# A minibinder against the Lj965 prophage protein

The target is the Lj965 prophage protein from Leuconostoc.

Target sequence: MSNQQLFTQLKQLAKLVEGNSVTVPAFSKESRTLLKDKATRNSKFDLIINKKGHRNKDIFSLVIMSSNYPDKIMMRLDYSGSSHKGVETPHVHIFDEQHDFGSKAISLQNLSSIMINQYMDALTWFLKENSVDMSGVQIQETIV

Starting binder: MKLSDITPEHKAYIRLLLRRFRGGDVEEVLDAFSIAESNYPESDEDLDELEEYFEELAEEVDAEIEREERQ

Modelled complex:
């Protein structure tokens, strides 16, 4: 199976949020939420929401990973932070061969059919784009 | 994360990322690695050491690719 075929299969697998809750972390923290393949339960994914910054300040990134993907990271959405080669945040890195394994950024608004006005719009897009079933899922914000 | 935390398995994954990010910044690879491992540099000194190590690996990977392309 090619990298591109594997990526497409993993991206399209229907996924459930374990515990029906996603936590947006406090400043300078991260959260990790387990997602499970709805049909087989043999595939595990991690949803990571990361606000840990280095040297250069606040970042707000969303990442989906799969233990079944050799590159582990499948997609990263940077909601805020520095531009990447002229592409302003919010932007998306897609870690398949077609997108040079995440080395290119694409403006989120060019990928989203809805207007992205706040981070919740981006998080919703990101989860749906990766086939996450949002029924009954609560998104909890950490205020500190 | 410190340089001493890097295992041989970690090194293999870093090298995979470096091959994928040809011509990219080692900072991006380090960031991806930190996220994947849930382990982040805690000081600028630790970050500097890790970046130097990733640069060394990037040079090794580049040399490997050049040898492959001459074949």
């Amino acid at each position: 199976m090619s990298n591109q075929q594997l990526f497409t299969q993993l991206k399209q697998l229907a996924k459930l949020v374990e515990g029906n809750s996603v936590t947006v972390p406090a400043f300078s923290k991260e959260s990790r939420t387990l997602l499970k393949d709805k049909a087989t339960r043999n595939s595990k994914f991690d949803l990571i929401i990361n606000k840990k910054g280095h040297r250069n300040k606040d970042i707000f990134s969303l990442v989906i990973m799969s233990s079944n993907y050799p590159d582990k990271i499948m997609m990263r959405l940077d909601y805020s932070g520095s531009s990447h080669k002229g592409v302003e945040t919010p932007h998306v890195h897609i870690f398949d061969e077609q997108h040079d394994f995440g080395s290119k950024a694409i403006s989120l608004q060019n990928l989203s059919s809805i207007m992205i006005n706040q981070y919740m719009d981006a998080l919703t897009w990101f989860l749906k784009e990766n086939s996450v079933d949002m029924s009954g899922v609560q998104i909890q914000e950490t205020i500190v | 994360m410190k340089l001493s935390d890097i295992t041989p398995e970690h090194k293999a994954y870093i090298r995979l990322l470096l091959r994928r990010f040809r011509g990219g910044d080692v900072e991006e690879v380090l960031d991806a690695f930190s996220i994947a491992e849930s382990n982040y540099p805690e000081s600028d000194e630790d970050l500097d050491e890790l970046e130097e190590y990733f640069e060394e690996l990037a040079e090794e990977v580049d040399a490997e690719i050049e040898r492959e392309e001459r074949q």

All structures here are computed models, and the binding outcomes drawn from them are predictions, not measurements.

## Around target His54 and Lys72

Trial 1, P41S, is predicted to be harmless but no improvement, so the starting design remains the parent, the best design so far. Binder Pro41 sits in the loop after helix 2 and rests against target His54, which serine only grazes. Binder Ser34 and Tyr40 pick up contacts with that histidine, which may compensate.

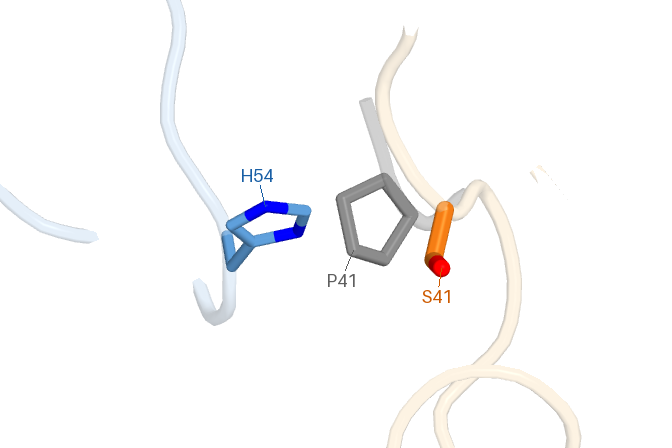
P41S beside target His54, with the old side chain in gray, the new one in orange and the target in blue. Dashes in these pictures mark polar contacts in a single prediction; the discussion ignores those that don't recur across predictions.

Trial 2, E37Y, is computed to be favorable and becomes the parent. In binder helix 2, Glu37 forms a salt bridge with target Lys72, whereas Tyr37 lies against that lysine. Lysine has a long hydrocarbon stem beneath its charge, and an aromatic ring may gain more from covering it than glutamate gains from the ion pair.

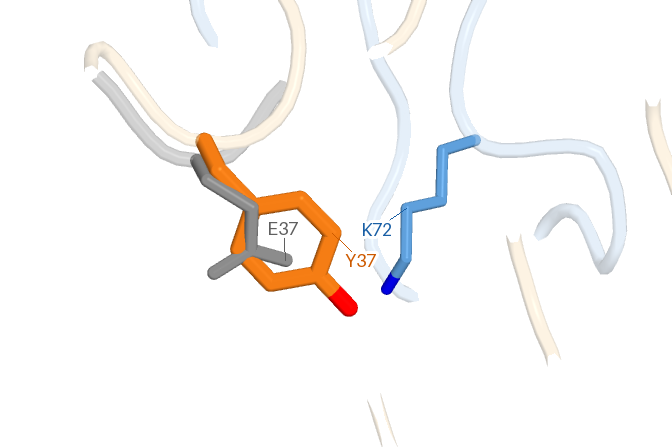
E37Y shown with target Lys72.

Trial 3, E28N+A36V, is a predicted gain, and both helix 2 substitutions are carried forward. Binder Asn28 keeps the hydrogen bond that glutamate makes to target His84 and adds one to target Arg76. Where Ala36 touches only target Met65, the branched valine also reaches Lys72 and Ile73, plausibly filling a largely nonpolar patch more completely. Neither substitution can be credited alone. Binder Tyr37, meanwhile, loses its close contact with target Lys72.

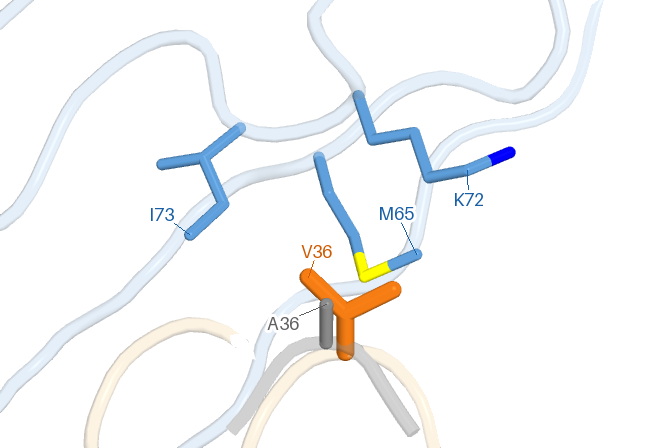
A36V among target Met65, Lys72 and Ile73.

## Binder helix 1 and the target's Asp71 loop

Trial 4, R20I, is expected to be a much weaker binder and is set aside. Arg20, in binder helix 1, forms a salt bridge with target Asp71 and leans on target Phe101. Isoleucine still meets the ring but offers the carboxylate no partner, a likely source of the loss. The hydrogen bond from binder Asn28 to target His84 also disappears.

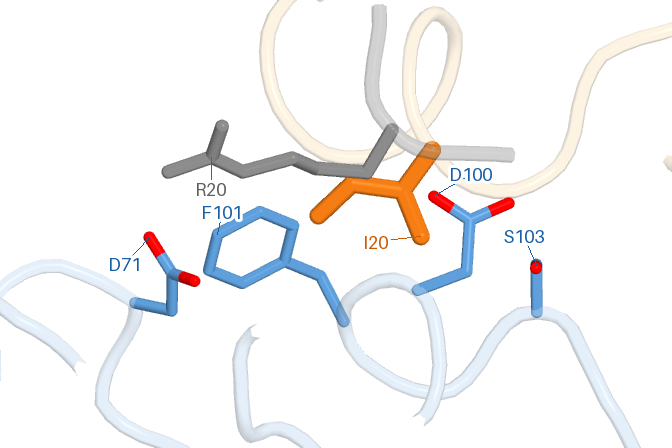
R20I with target Asp71, Asp100, Phe101 and Ser103.

Trial 5, R20H+D25Y, is computed to be neutral, and the parent stays. Binder His20 replaces the salt bridge with a hydrogen bond to target Asp71 and fits against both Asp71 and Phe101. In the following binder loop, Tyr25 settles onto target Lys85, which Asp25 hardly reaches. Histidine may be an adequate stand-in for arginine, or the tyrosine may be masking its cost.

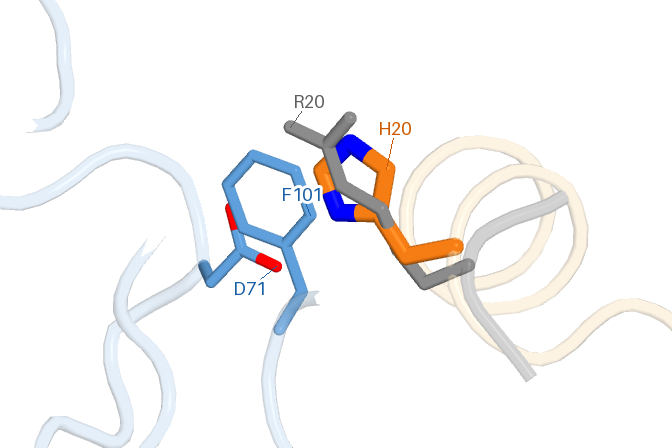
R20H next to target Asp71 and Phe101.

Trial 6, Y13G+A32G, brings a large predicted loss and is dropped. Binder Tyr13, in helix 1, hydrogen-bonds to the backbone of target Asp71 and lies along Lys72; glycine does neither. Binder position 32, in helix 2, only brushes target Ile73 and Arg76 before and after. The missing tyrosine is the more visible explanation, but glycine also tends to destabilize helices, so either substitution could contribute.

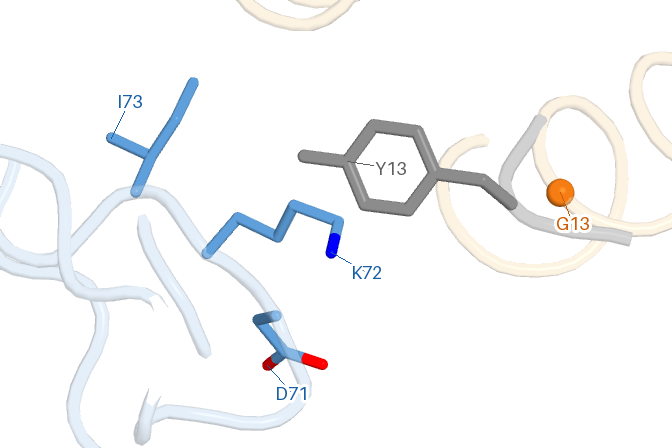
Y13G with target Asp71, Lys72 and Ile73.

Trial 7, R20M, is predicted to be very harmful, so the binder keeps Arg20. Methionine is long and flexible like arginine and preserves the contact with target Phe101, but the salt bridge to Asp71 is gone. Binder Leu16 also comes off that aspartate. As with isoleucine, nonpolar contact alone seems insufficient here.

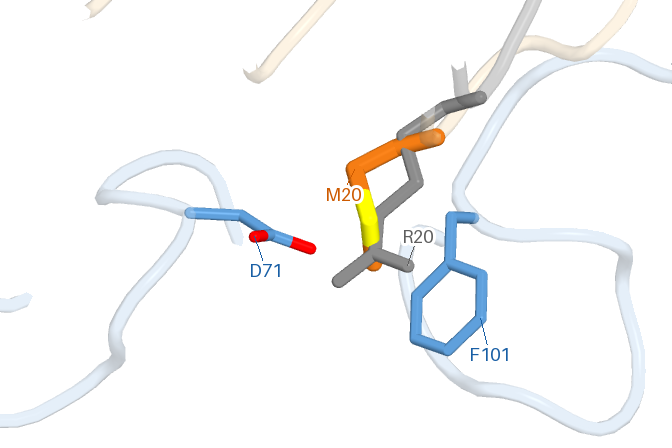
R20M beside target Asp71 and Phe101.

Trial 8, L16H+P41L, is computed to be unfavorable and is not kept. In binder helix 1, His16 retains leucine's contact with target Asp71, adds a hydrogen bond to it and reaches Pro70. Binder Leu41 stays against target His54 and gains a backbone hydrogen bond there. Elsewhere, binder Phe21 parts from target Phe95, binder Ile35 from target Ile48, and binder Asn28 from target His84. These losses may outweigh the new bonds.

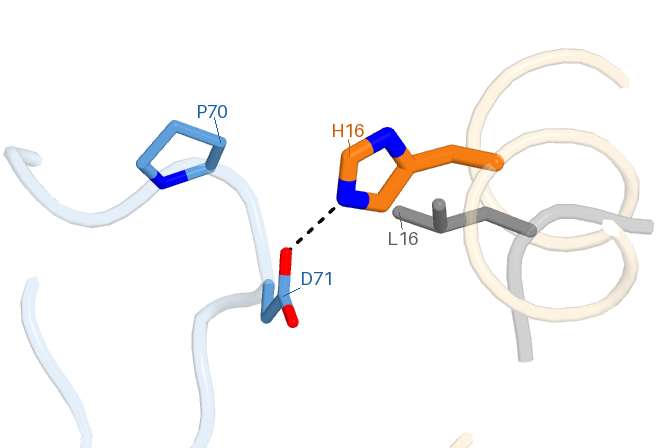
L16H with target Pro70 and Asp71.

## Binder helices 2 and 3 and the loop between them

Trial 9, P41L+L47F, gives a predicted loss, leaving the parent in place. This time binder Leu41 has no lasting contact to replace proline's with target His54. In helix 3, Leu47 touches target His54 and Arg55, but Phe47 touches only the histidine. Both trials containing P41L lose the contact between binder Phe21 and target Phe95, although neither isolates that substitution.

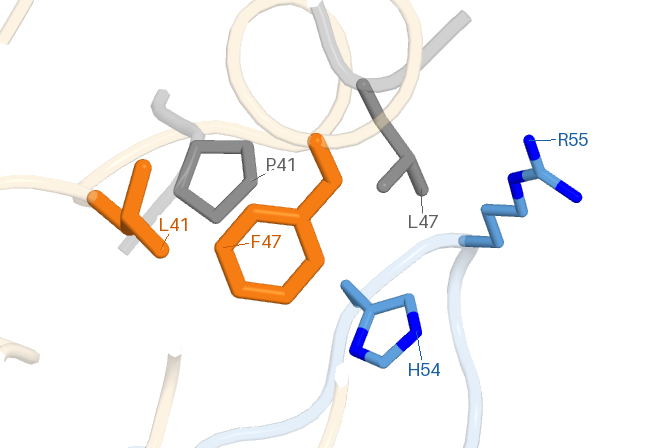
L47F and P41L near target His54 and Arg55.

Trial 10, N28G+S38L, is computed to be strongly unfavorable and is discarded. Glycine removes binder Asn28's hydrogen bonds to target Arg76 and His84. In the binder loop, Ser38 hydrogen-bonds to the target strand residues Glu30 and Arg32, whereas leucine merely presses against target Arg32 and Ile48. Binder Ile35 and Tyr40 also lose their hydrogen bonds to that charged pair. Disruption of either polar network could account for the result.

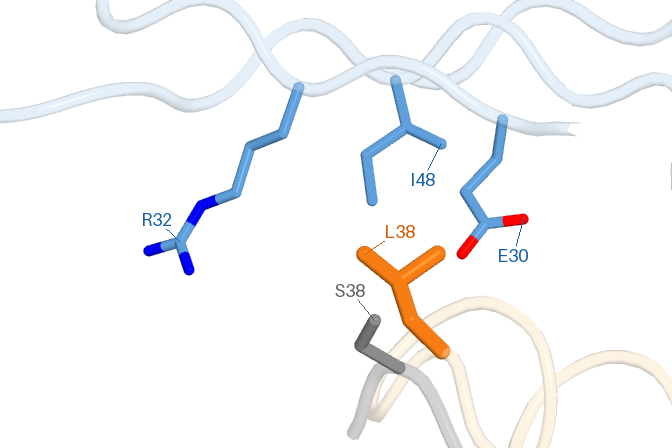
S38L with target Glu30, Arg32 and Ile48.

Trial 11, D48Y, leaves predicted binding about level, and the parent is unchanged. Binder Asp48, in helix 3, pairs with target Arg55, while tyrosine finds no stable partner. This salt bridge appears dispensable, as ion pairs often are when water competes for both charges.

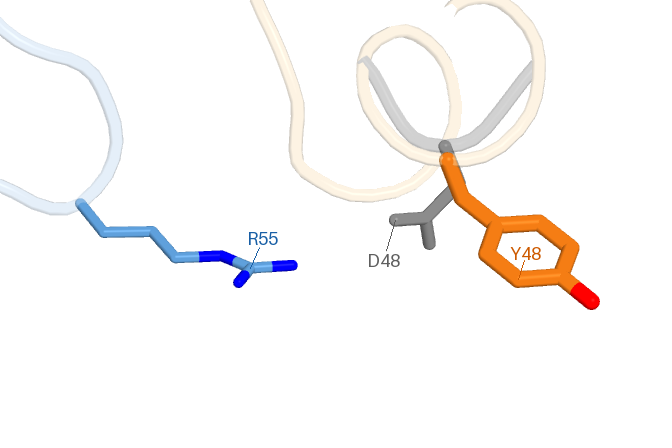
D48Y shown with target Arg55.

## Around target Asp71, Arg76 and Arg55

Trial 12, R20N+N28D, is expected to be a weaker binder and is not adopted. Binder Asn20 still touches target Phe101 but holds Asp71 by a hydrogen bond in place of the salt bridge. Binder Asp28 loses asparagine's bonds to target Arg76 and His84, even though its charge might seem suited to an arginine. Either change could carry the cost.

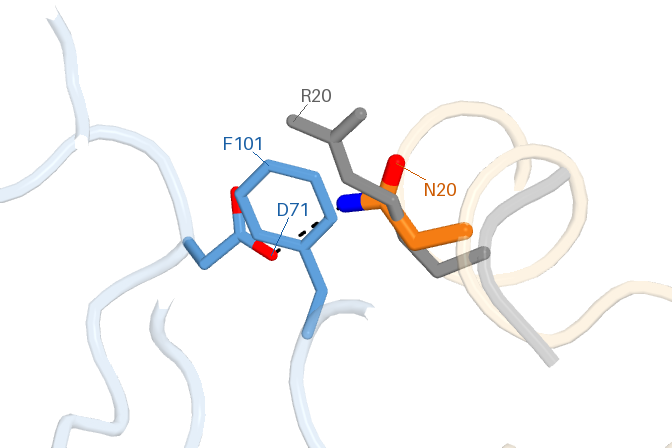
R20N next to target Asp71 and Phe101.

Trial 13, A32N, is predicted to be helpful and becomes the parent. Alanine at this helix 2 position scarcely reaches the target. Asparagine extends far enough to sit against target Ile73 and hydrogen-bond to Arg76, and binder Ser34 gains a bond to target His54. As the only substitution, it earns the credit, probably because the amide fills unused space while giving the arginine an acceptor.

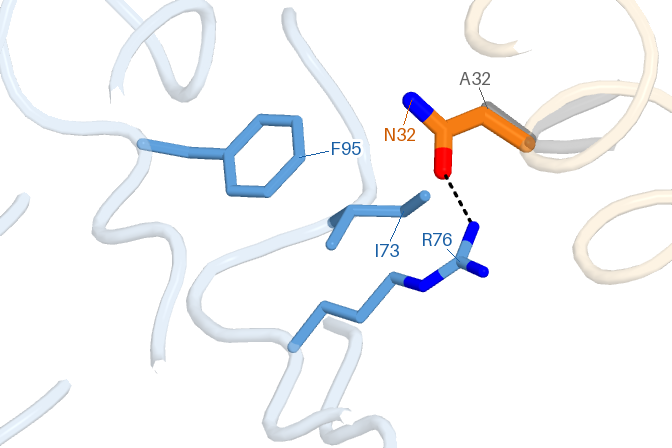
A32N among target Ile73, Arg76 and Phe95.

Trial 14, E51N, produces no clear predicted change, so the parent stands. The salt bridge from binder Glu51, in helix 3, to target Arg55 disappears, and asparagine puts nothing in its place. Binder Leu30, Asp31 and Ser34 also let go of target His54. Together with D48Y, this suggests that neither bridge to Arg55 is essential by itself.

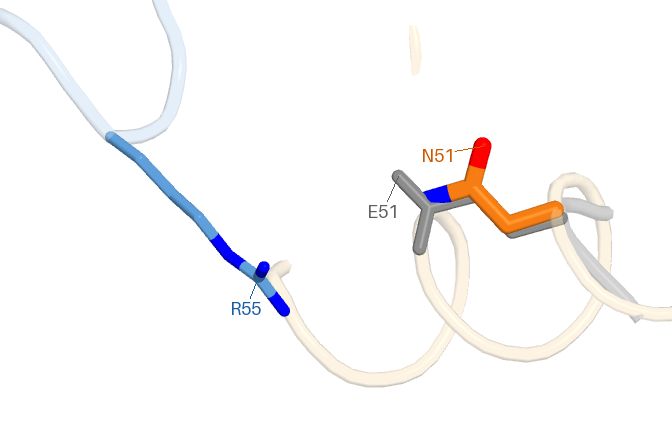
E51N beside target Arg55.

## Binder helices 1 and 2 and their adjoining loops

Trial 15, Y13P+Y37N, is computed to be unfavorable and is left behind. Proline removes binder Tyr13's hold on the target's Asp71 backbone and on Lys72, and, lacking a backbone amide hydrogen, it may distort helix 1. Binder Asn37 gives up only a glancing contact with target Lys72. Position 13 is the likelier cause, consistent with trial 6, but it is not changed alone in either trial.

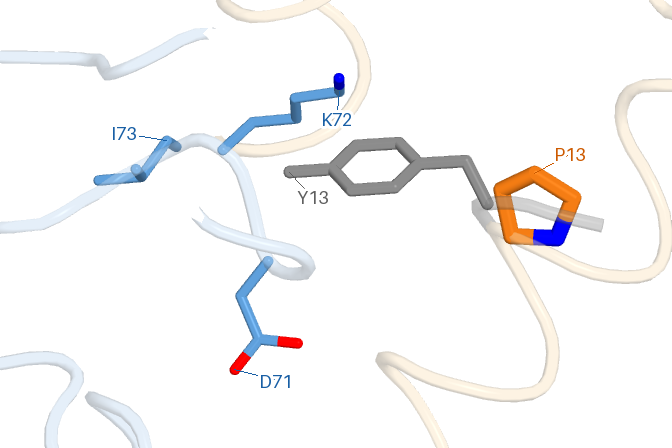
Y13P with target Asp71, Lys72 and Ile73.

Trial 16, L16W+F21L, is predicted to be harmful, and the parent is retained. Binder Trp16 stays against target Asp71 and adds a hydrogen bond to it. In the loop after helix 1, Leu21 keeps phenylalanine's contacts with target Gly102 and Ser103 but exchanges Phe95 for Phe101. Losing the aromatic pairing with Phe95 may matter, as may tryptophan's bulk. As in trial 8, an extra hydrogen bond at binder position 16 does not ensure a predicted gain.

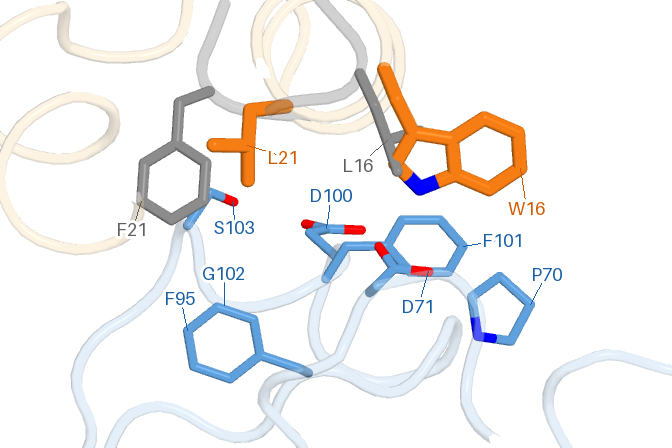
F21L and L16W with target Asp71, Phe95, Phe101, Gly102 and Ser103.

Trial 17, R20E, is a predicted loss and is not carried forward. Binder Glu20 still lies against target Phe101, but the salt bridge gives way to a negative charge close to target Asp71. Repulsion is a reasonable explanation. Yet the loss is milder than those of isoleucine and methionine against the earlier parent, so polarity may count here as well as charge.

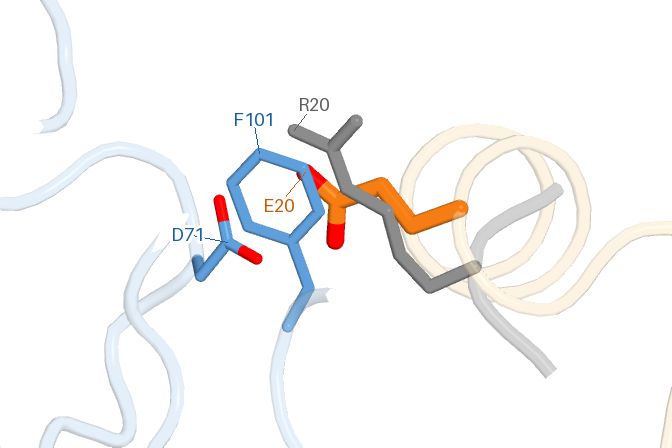
R20E beside target Asp71 and Phe101.

Trial 18, N32E+S38E, is expected to be a weaker binder, and the parent stays. Binder Glu32 turns the hydrogen bond with target Arg76 into a salt bridge and touches Phe95 as well as Ile73. Binder Glu38 trades serine's hydrogen bonds for a salt bridge with target Arg32, which also puts it close to the like-charged target Glu30. A small hydroxyl that serves both charges may suit this spot better, although the two substitutions cannot be separated.

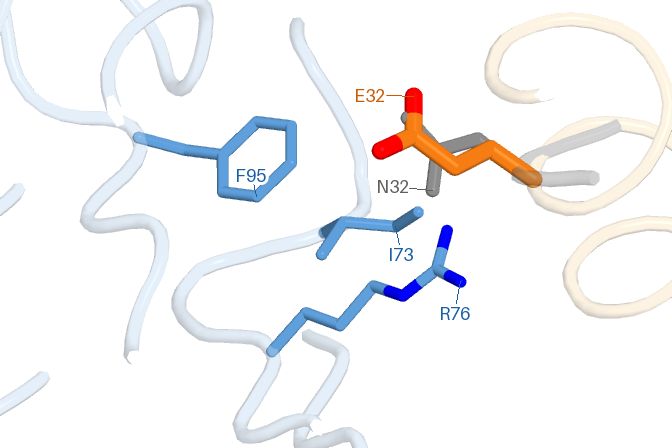
N32E with target Ile73, Arg76 and Phe95.

Trial 19, R20K, is computed to be unfavorable and is not kept. Binder Lys20 preserves both the salt bridge to target Asp71 and the contact with Phe101, so the local contacts do not explain the result. Farther away, binder Ser34 and Ser38 lose hydrogen bonds to target His54 and Arg32, respectively. Positive charge alone apparently does not replace arginine.

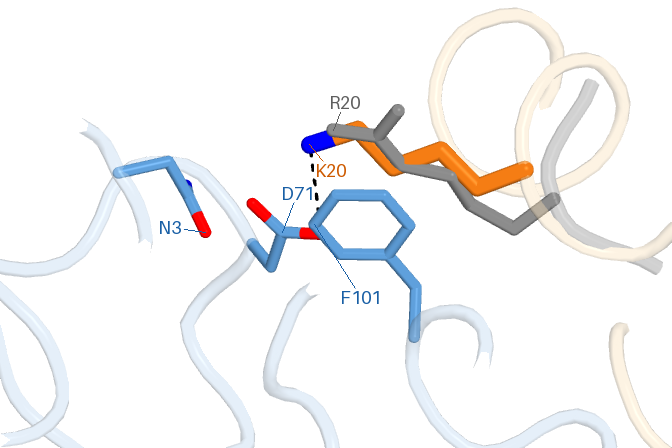
R20K with target Asn3, Asp71 and Phe101.

## The whole interface

The best design is the one from trial 13. It carries E28N+A32N+A36V+E37Y and is expected to be a much stronger binder than the start, with a confidently modeled interface.

Final binder: MKLSDITPEHKAYIRLLLRRFRGGDVENVLDNFSIVYSNYPESDEDLDELEEYFEELAEEVDAEIEREERQ

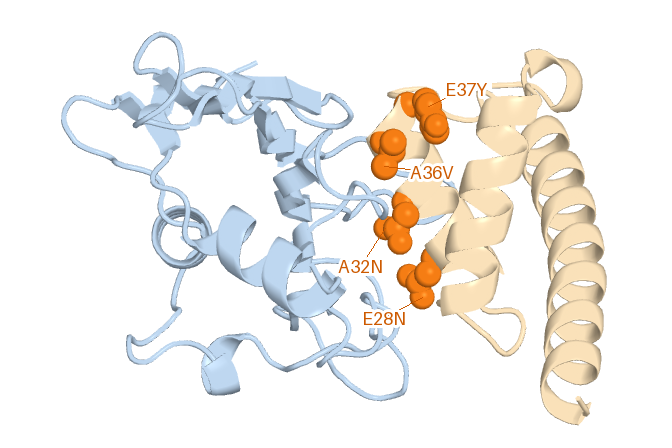
The final complex, with the target in pale blue, the binder in pale orange and the side chains that differ from the start as orange spheres.

At the target's Asp71 loop, the predictions favor arginine at binder position 20, pairing with Asp71 while resting on target Phe101. Histidine holds level only in a design that also carries D25Y. Paired substitutions further suggest keeping binder Tyr13 and Leu16 against this loop, and the aromatic Phe21 against target Phe95.

Along binder helix 2, they favor neutral amides at positions 28 and 32, near target His84 and Arg76, and a compact nonpolar valine at 36 against target Met65 and Ile73. Of these, only Asn32 is supported by a lone substitution. Tyrosine is preferred to glutamate at 37, although its contact with target Lys72 later fades. In the next loop, the small, polar binder Ser38 appears suited to target Glu30 and Arg32. Binder Pro41 tolerates serine, and either Asp48 or Glu51 can give up its salt bridge at little predicted cost.

The predictions disfavor isoleucine and methionine at binder position 20 most clearly, and also glutamate or lysine there. With the caution due to paired substitutions, they argue against glycine or proline at the helical positions tried, leucine or glutamate at 38, and leucine at 41.